The target is the bacterial protein Mom.

Target sequence: MAVAGFGHRDYYVAVVPRQQAVKIILANHYSHRIVNNFYVHLGVFLTGELVGILQFGYAMNPRRVDKVVANTLVGEYLELNRMWLDDKAPRNSESQAISYALKYIKRACPTVKWCQSFADERCGGLGVVYQACNFLYLGSHKTTFYDLDGETYHEMLLTAHKKGGRRGQILRDNITRATPHQLRQFRYLIFLRPAFRKDLRMLPKPYPKRAGHNAC

Starting minibinder sequence: MSLLEAFKKVYELLEELLEALKKGDKERFDELVEEVRKVAEENAEQELPYYVAQDIQEILAEEGTKNIKMDILFIEQMIKDSKVIIEELE

Predicted complex (target, then binder):
Amino acid sequence: MAVAGFGHRDYYVAVVPRQQAVKIILANHYSHRIVNNFYVHLGVFLTGELVGILQFGYAMNPRRVDKVVANTLVGEYLELNRMWLDDKAPRNSESQAISYALKYIKRACPTVKWCQSFADERCGGLGVVYQACNFLYLGSHKTTFYDLDGETYHEMLLTAHKKGGRRGQILRDNITRATPHQLRQFRYLIFLRPAFRKDLRMLPKPYPKRAGHNAC
Amino acid sequence: MSLLEAFKKVYELLEELLEALKKGDKERFDELVEEVRKVAEENAEQELPYYVAQDIQEILAEEGTKNIKMDILFIEQMIKDSKVIIEELE
């Protein structure tokens, strides 16, 4: 019989086909986009029924990663880029699913020293899920998005790595017609190998509170 | 098969997969991906070897990346991780 996966007999994560994960994320995740360098694809299962998807990716931007944790090589960190849970999933179960996923990564991807995730003000709120998983909070930043012809574009497309990127070209050619919007993103990080905490370059901060508390 | 033996087998298959991919030997590559599936089946009662072998098969059996450079990157990383796992088990 197949192994139940990482977690509890009745609620666990397990590897799923990339094609299945992509279909579900494209249909259900608020971004409706995938990232080509997703390396880990996990399903969340409730009594054997697939009720969620978690996707982690390698190799974002090594130069920017060094500013977060010193001397981090490609393959030494992963980012949780996509998470979706069906309403059928147990209440408050997102942090449990993330914890099981991190257990899988710690065992299956031992070169990974730390994981990062961002809570997006638009849909992730303040990142309470990552707080429940004991991630360090490293502060927030504003990210500009551009609305153009019914599409939403991330500001980094203005300086995309590949000159031939279609979405980047569209945005750059039409930037004067685009409507900018700023959203706050909250950075969370967890060390899978605690010894590397000494290499952290950002100062951990108290977890953010609801907007009224931070108005000052 | 013991947990250590399973990972040594996975490591050997991954090195052959990388070589087949670099040579463009598609027939050999497809055969090796199937061998990874067999390792997963043989280790279905061992949680980690099963999931790692399944993950390798699912990533490499599809044309999702459609980019040989990404496939090479993934295989190289899987080799690195398998080596660390073997060292920890020995």

All structures here are computed rather than measured, so every effect on binding is a prediction.

## Mutant 1

Problem: What does M78G, in the binder's fourth helix, do to the starting design?

Solution: The modelled interface deteriorates sharply. Met78 rests against target Tyr39, and with glycine there the binder finds no reliable placement. Lost packing and a more flexible helix may both contribute. The starting design remains the reference, the best so far.

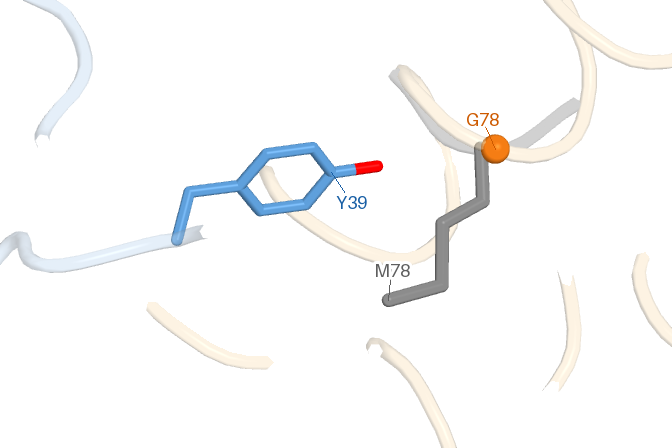
M78G overlaid on the reference pose near target Tyr39, with the old side chain gray, the new residue orange and the target blue. In every panel, a dashed line is a polar contact in that particular model; some don't hold up in repeat predictions, and the text doesn't count them.

## Mutant 2

Problem: How does I59R, in the binder's third helix, fare?

Solution: Predicted affinity rises, and this mutant becomes the reference. Ile59 only grazes target Arg18 and Tyr39, whereas the longer arginine hydrogen-bonds to the backbone of target Asn36 and lies against Arg18 despite their like charges. The binder also shifts, bringing its Leu73 onto target Val74 and its Leu48 away from target Arg107 and Ala108, so the benefit may partly reflect the new pose.

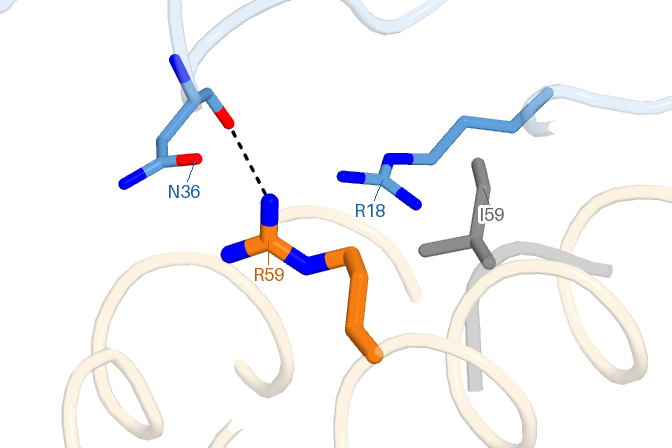
I59R in the new pose, with target Arg18 and Asn36.

## Mutant 3

Problem: What follows from D81V in the binder's fourth helix?

Solution: The change is predicted to be strongly deleterious. Asp81 sits against target Cys109, Pro110 and Thr111, hydrogen-bonding to both the backbone and side chain of Thr111. Valine's side chain can make neither bond, which may be why no dependable complex emerges.

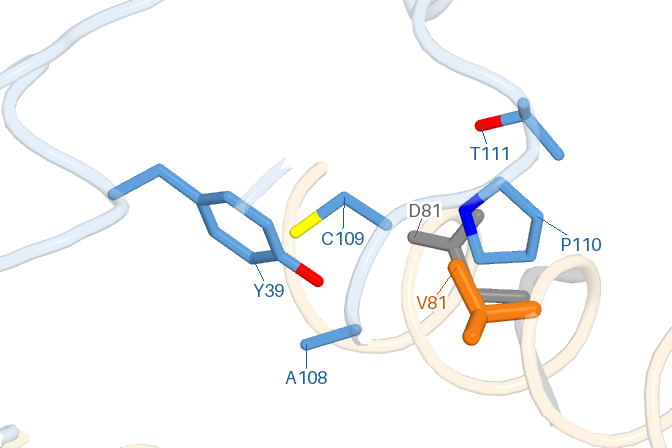
D81V on the reference pose, with target Cys109, Pro110 and Thr111.

## Mutant 4

Problem: How does the binder respond to Q77G, one turn earlier?

Solution: Predicted affinity falls steeply. Gln77 lies against target Tyr58 and Gly75, while the mutant has no well-defined binding mode. Glycine removes the contacting side chain and probably loosens the helix too.

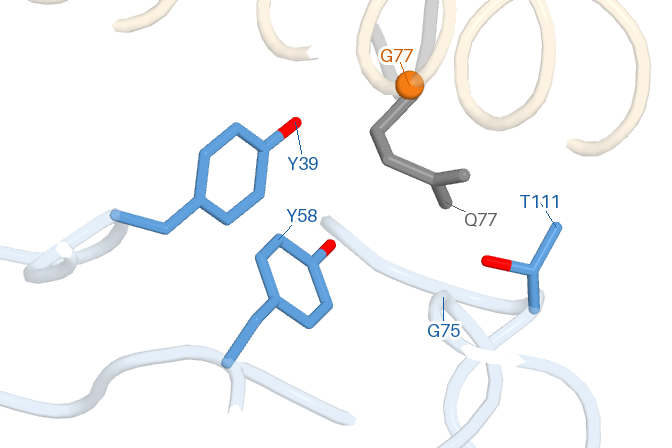
Q77G on the reference pose, with target Tyr39, Tyr58, Gly75 and Thr111.

## Mutant 5

Problem: What happens when D81P puts proline in the fourth helix?

Solution: The mutant underperforms badly in silico and cannot be placed with confidence. Proline cannot reproduce the aspartate's hydrogen bonds to target Thr111. It may also distort the helix, although the valine result suggests that proline's unusual backbone is not needed to explain the loss.

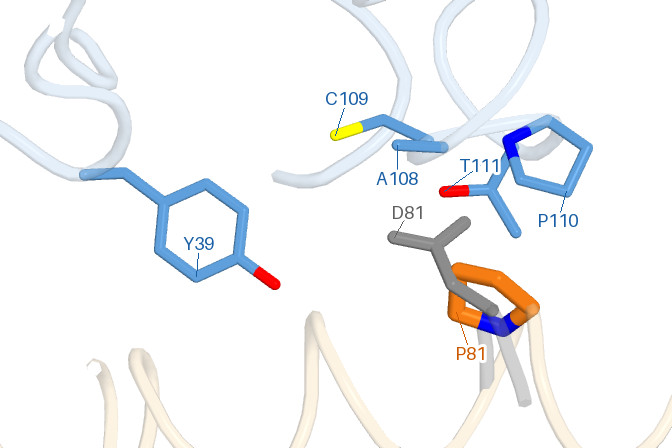
D81P on the reference pose, with target Cys109, Pro110 and Thr111.

## Mutant 6

Problem: What is the effect of F74V, also in the fourth helix?

Solution: It is predicted to be neutral, and the reference keeps Phe74. The ring spans target Asn37, Phe38, Tyr39 and Tyr58, of which valine reaches only Tyr39. New contacts may compensate: the backbone of binder Leu48 hydrogen-bonds to target Tyr104, and binder Pro49 meets target Tyr39 and Val40.

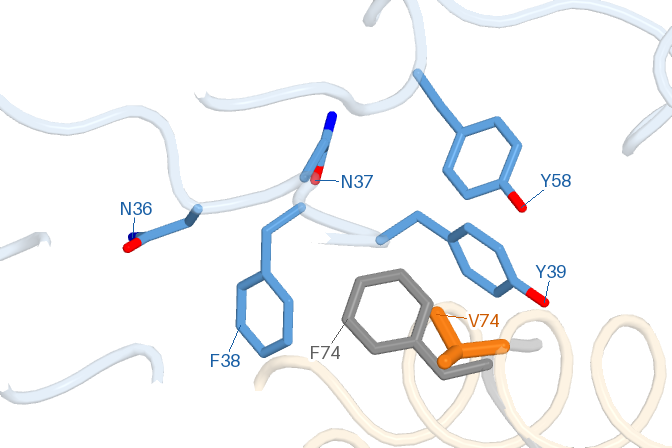
F74V with target Asn37, Phe38, Tyr39 and Tyr58.

## Mutant 7

Problem: How does D81Y, an aromatic replacement, compare with the reference?

Solution: The modelled interface deteriorates severely, leaving no trustworthy pose. Tyrosine has a hydroxyl, but is probably too bulky to bond to target Thr111 as aspartate does. Together with valine and proline, it suggests that this target loop prefers a compact hydrogen-bond acceptor.

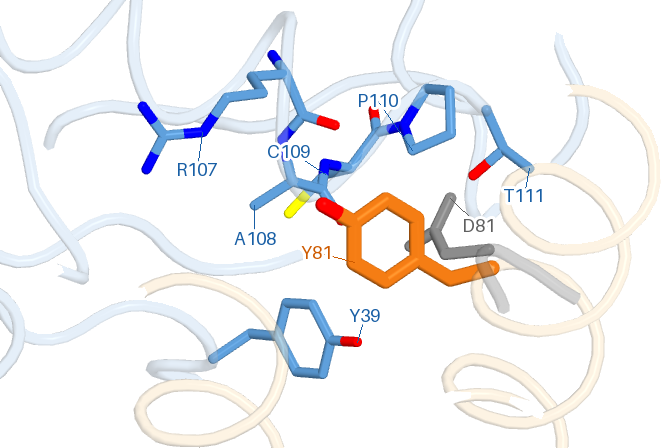
D81Y on the reference pose, with target Tyr39 and Arg107 through Thr111.

## Mutant 8

Problem: What does L73F do in the binder's fourth helix?

Solution: It outperforms the reference in silico and is carried forward. Leu73 touches target Tyr58 and Val74, and phenylalanine keeps both while adding Gly75, where a flat ring plausibly suits the exposed backbone. Elsewhere, binder Tyr51 gains contact with target Val16, and binder Glu63 and Met70 engage target Asn36.

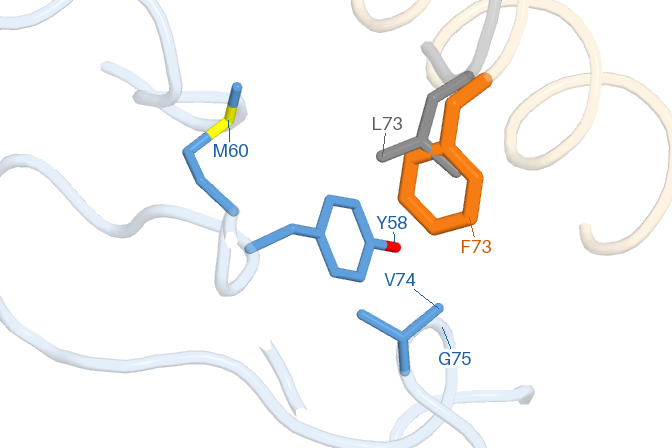
L73F with target Tyr58, Val74 and Gly75.

## Mutant 9

Problem: What comes of R59L in the third helix?

Solution: Predicted affinity falls. Arg59 contacts target Arg18 and Asn36, whereas leucine settles against target Tyr39. The pose shifts, and binder Tyr51 and Val52 lose contacts. Since isoleucine also trails arginine, a long polar side chain seems worth the nearby like charge.

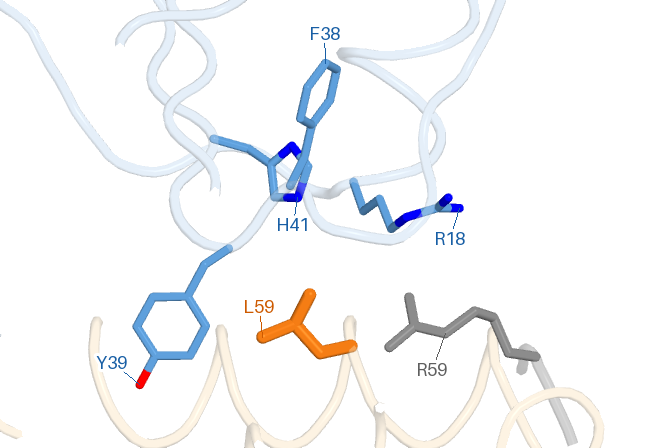
R59L in the new pose, with target Arg18, Phe38, Tyr39 and His41.

## Mutant 10

Problem: How does K80G, in the fourth helix, affect the design?

Solution: It is predicted to be highly deleterious, with no reliable docking arrangement. Lys80 only brushes target Thr111, so its contacts do not explain the result. Glycine may destabilize the helix beside binder Asp81.

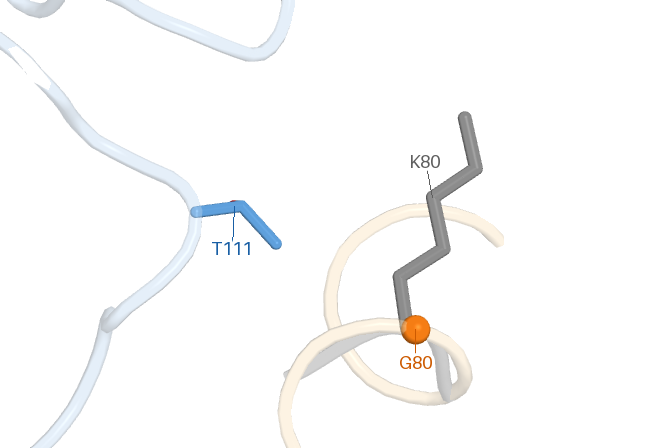
K80G on the reference pose, with target Thr111.

## Mutant 11

Problem: What is the outcome of D55A in the third helix?

Solution: The modelled interface deteriorates. Asp55 lies against target Arg18 and hydrogen-bonds to its backbone, while alanine makes no lasting contact. Perhaps for want of that bond the binder moves, gaining contacts through Glu58 and Arg59 but pulling its Tyr51 off target Val16 and Pro17.

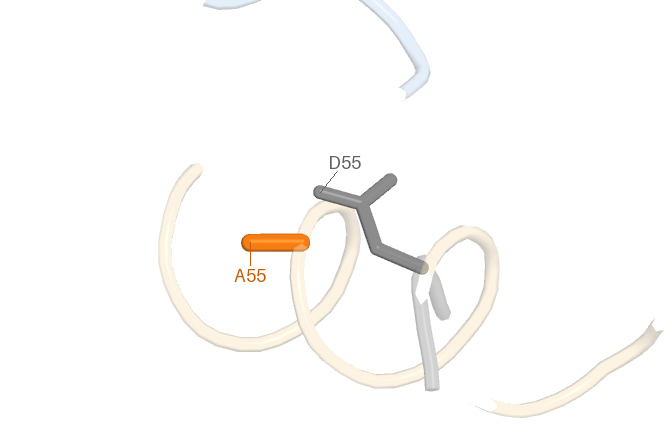
D55A in the new pose, with no target residue near enough to draw.

## Mutant 12

Problem: How does D55Q fare at the same position?

Solution: It underperforms in silico, so Asp55 stays. Glutamine gives up target Arg18, instead touching target Val15 and hydrogen-bonding to Tyr104 and the Tyr39 backbone. The shifted binder gains some contacts, but its Tyr51 and Val52 lose the same ones as with alanine. The new bonds apparently do not repay these losses.

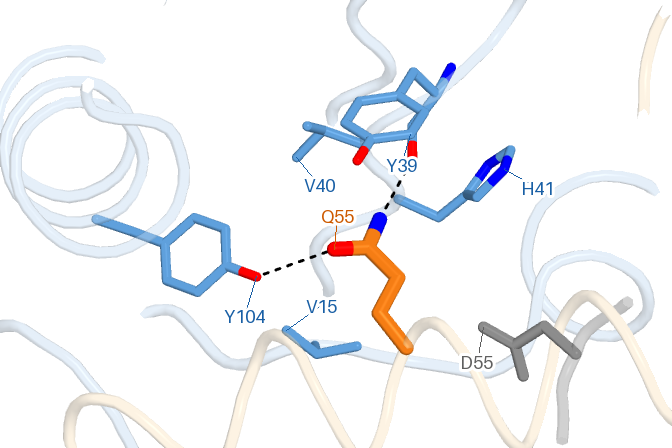
D55Q in the new pose, with target Val15, Tyr39 and Tyr104.

## Mutant 13

Problem: What does E47L do near the start of the third helix?

Solution: The modelled interface improves, making this the new reference. Glu47 forms a salt bridge with target Arg107, whereas leucine makes a nonpolar contact with target Ala4. Binder Glu45 takes over the bridge and binder Ala44 meets target Ala2 and Val3, so the gain may come from extra packing with the charge pairing preserved. Binder Asp55 loses its hydrogen bond to the target Arg18 backbone.

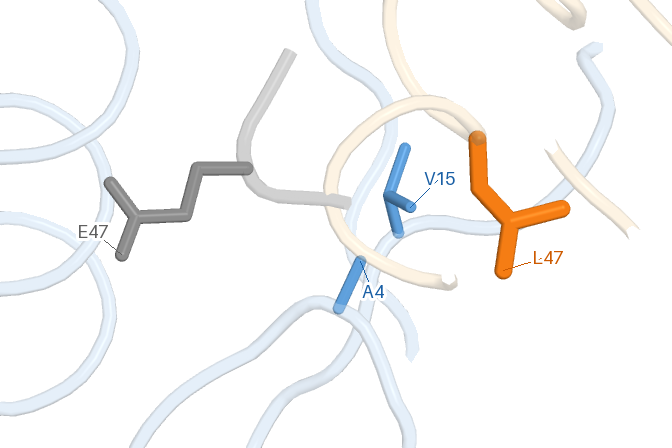
E47L in the new pose, with target Ala4 and Val15.

## Mutant 14

Problem: With binder Leu47 in place, what is the effect of D55G?

Solution: Predicted affinity holds about level, and the change is not kept. Asp55 now forms a salt bridge with target Arg18, which glycine scarcely reaches. Added contacts, from binder Leu48 to target Val15 and binder Arg59 to target Asn36, may offset the loss.

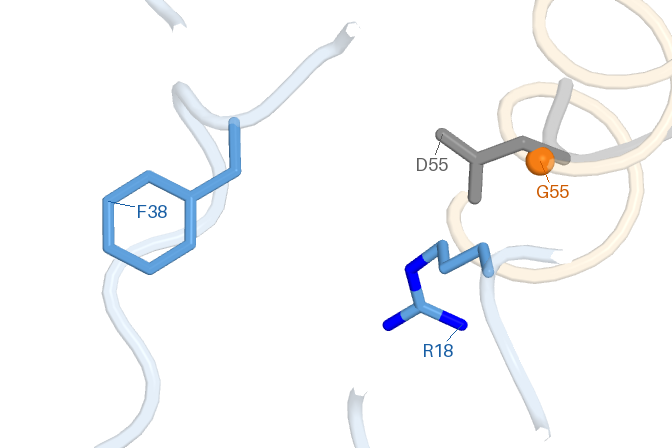
D55G with target Arg18 and Phe38.

## Mutant 15

Problem: How does M70Q, in the fourth helix, compare?

Solution: It performs on a par in silico, and Met70 stays. Methionine rests on target Asn36 and Asn37, while glutamine hydrogen-bonds to the Asn36 backbone and touches target Met60. The exchange appears roughly even.

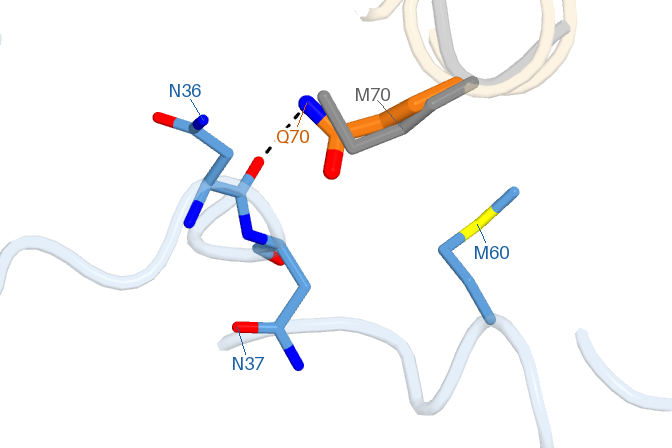
M70Q with target Asn36, Asn37 and Met60.

## Mutant 16

Problem: What follows from Q54L in the third helix?

Solution: The change is predicted to be neutral and is left behind. Gln54 only skims target Pro17, and leucine finds no consistent partner, suggesting a position at the margin of the interface.

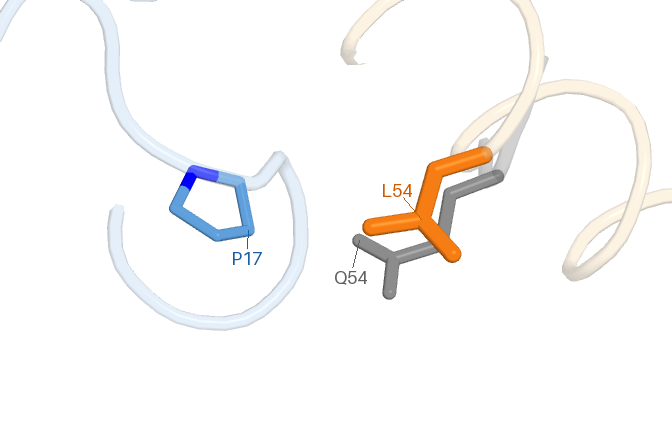
Q54L with target Pro17.

## Mutant 17

Problem: How does D55Q fare now that the reference carries Leu47?

Solution: Predicted affinity is essentially unchanged, so Asp55 remains. Glutamine loses the salt bridge but stays against target Arg18, hydrogen-bonding to target His41 and the Phe38 backbone. The same change is deleterious in the model before E47L, perhaps because aspartate then has a bond to the Arg18 backbone to lose.

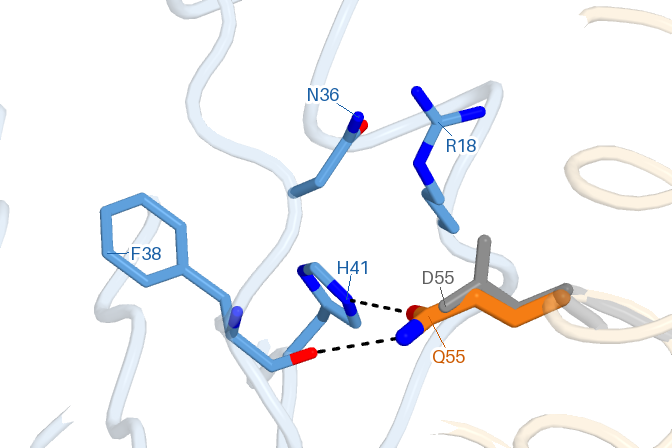
D55Q with target Arg18, Phe38 and His41.

## Mutant 18

Problem: What does A44P do early in the third helix?

Solution: The mutant roughly matches the reference in silico and is not adopted. Proline touches target Ala2 and Val3 as alanine does, and its ring is often tolerated near the start of a helix. Binder Glu45 loses its bridge to target Arg107, and binder Ile85 its contact with target Ala108, at little apparent cost.

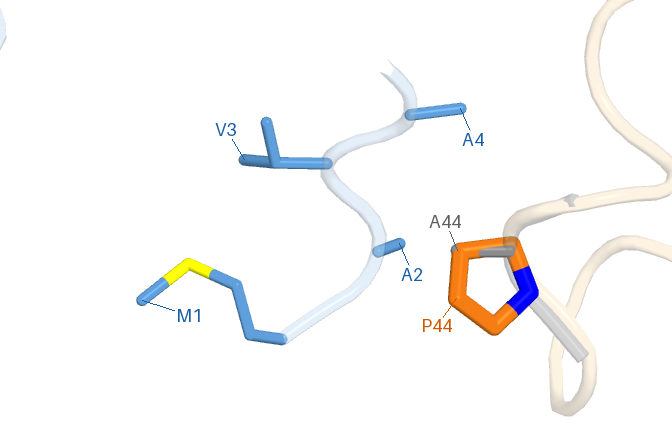
A44P with target Met1, Ala2, Val3 and Ala4.

## What the target wants

The best design carries I59R, L73F and E47L. It far outperforms the start in silico, with a confidently modelled interface.

Final sequence: MSLLEAFKKVYELLEELLEALKKGDKERFDELVEEVRKVAEENAEQLLPYYVAQDIQERLAEEGTKNIKMDIFFIEQMIKDSKVIIEELE

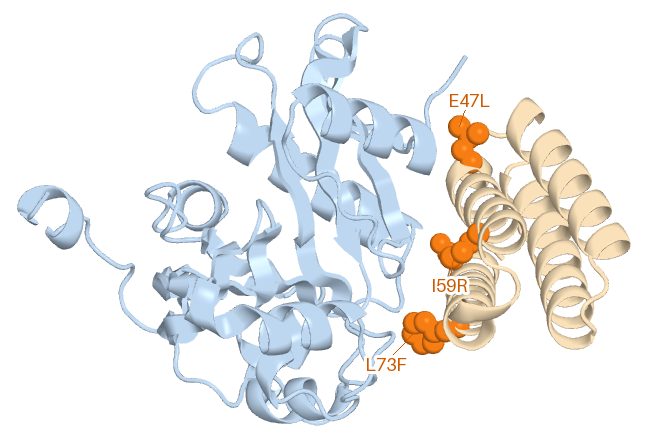
The final complex, with the target pale blue, the binder pale orange and the side chains changed by E47L, I59R and L73F as orange spheres.

In the binder's fourth helix, the predictions favor aspartate at 81 to hydrogen-bond with target Thr111, glutamine at 77 to engage target Tyr58, Gly75 and Thr111, and methionine at 78 against target Tyr39. An aromatic ring at 73 is preferred to leucine for covering target Tyr58, Val74 and Gly75.

In the third helix, they favor leucine at 47 beside the target's nonpolar N-terminal residues, and arginine at 59 despite nearby target Arg18. Binder Tyr51, Val52, Val84 and Ile85 add packing, though no mutant tests them. Positions 44, 54, 70 and 74 each tolerate the one alternative tried, while replacements at 55 are neutral only in the designs carrying Leu47.

The predictions argue against glycine at binder positions 77, 78 and 80, against valine, proline or tyrosine at 81, and against a branched hydrophobic side chain at 59.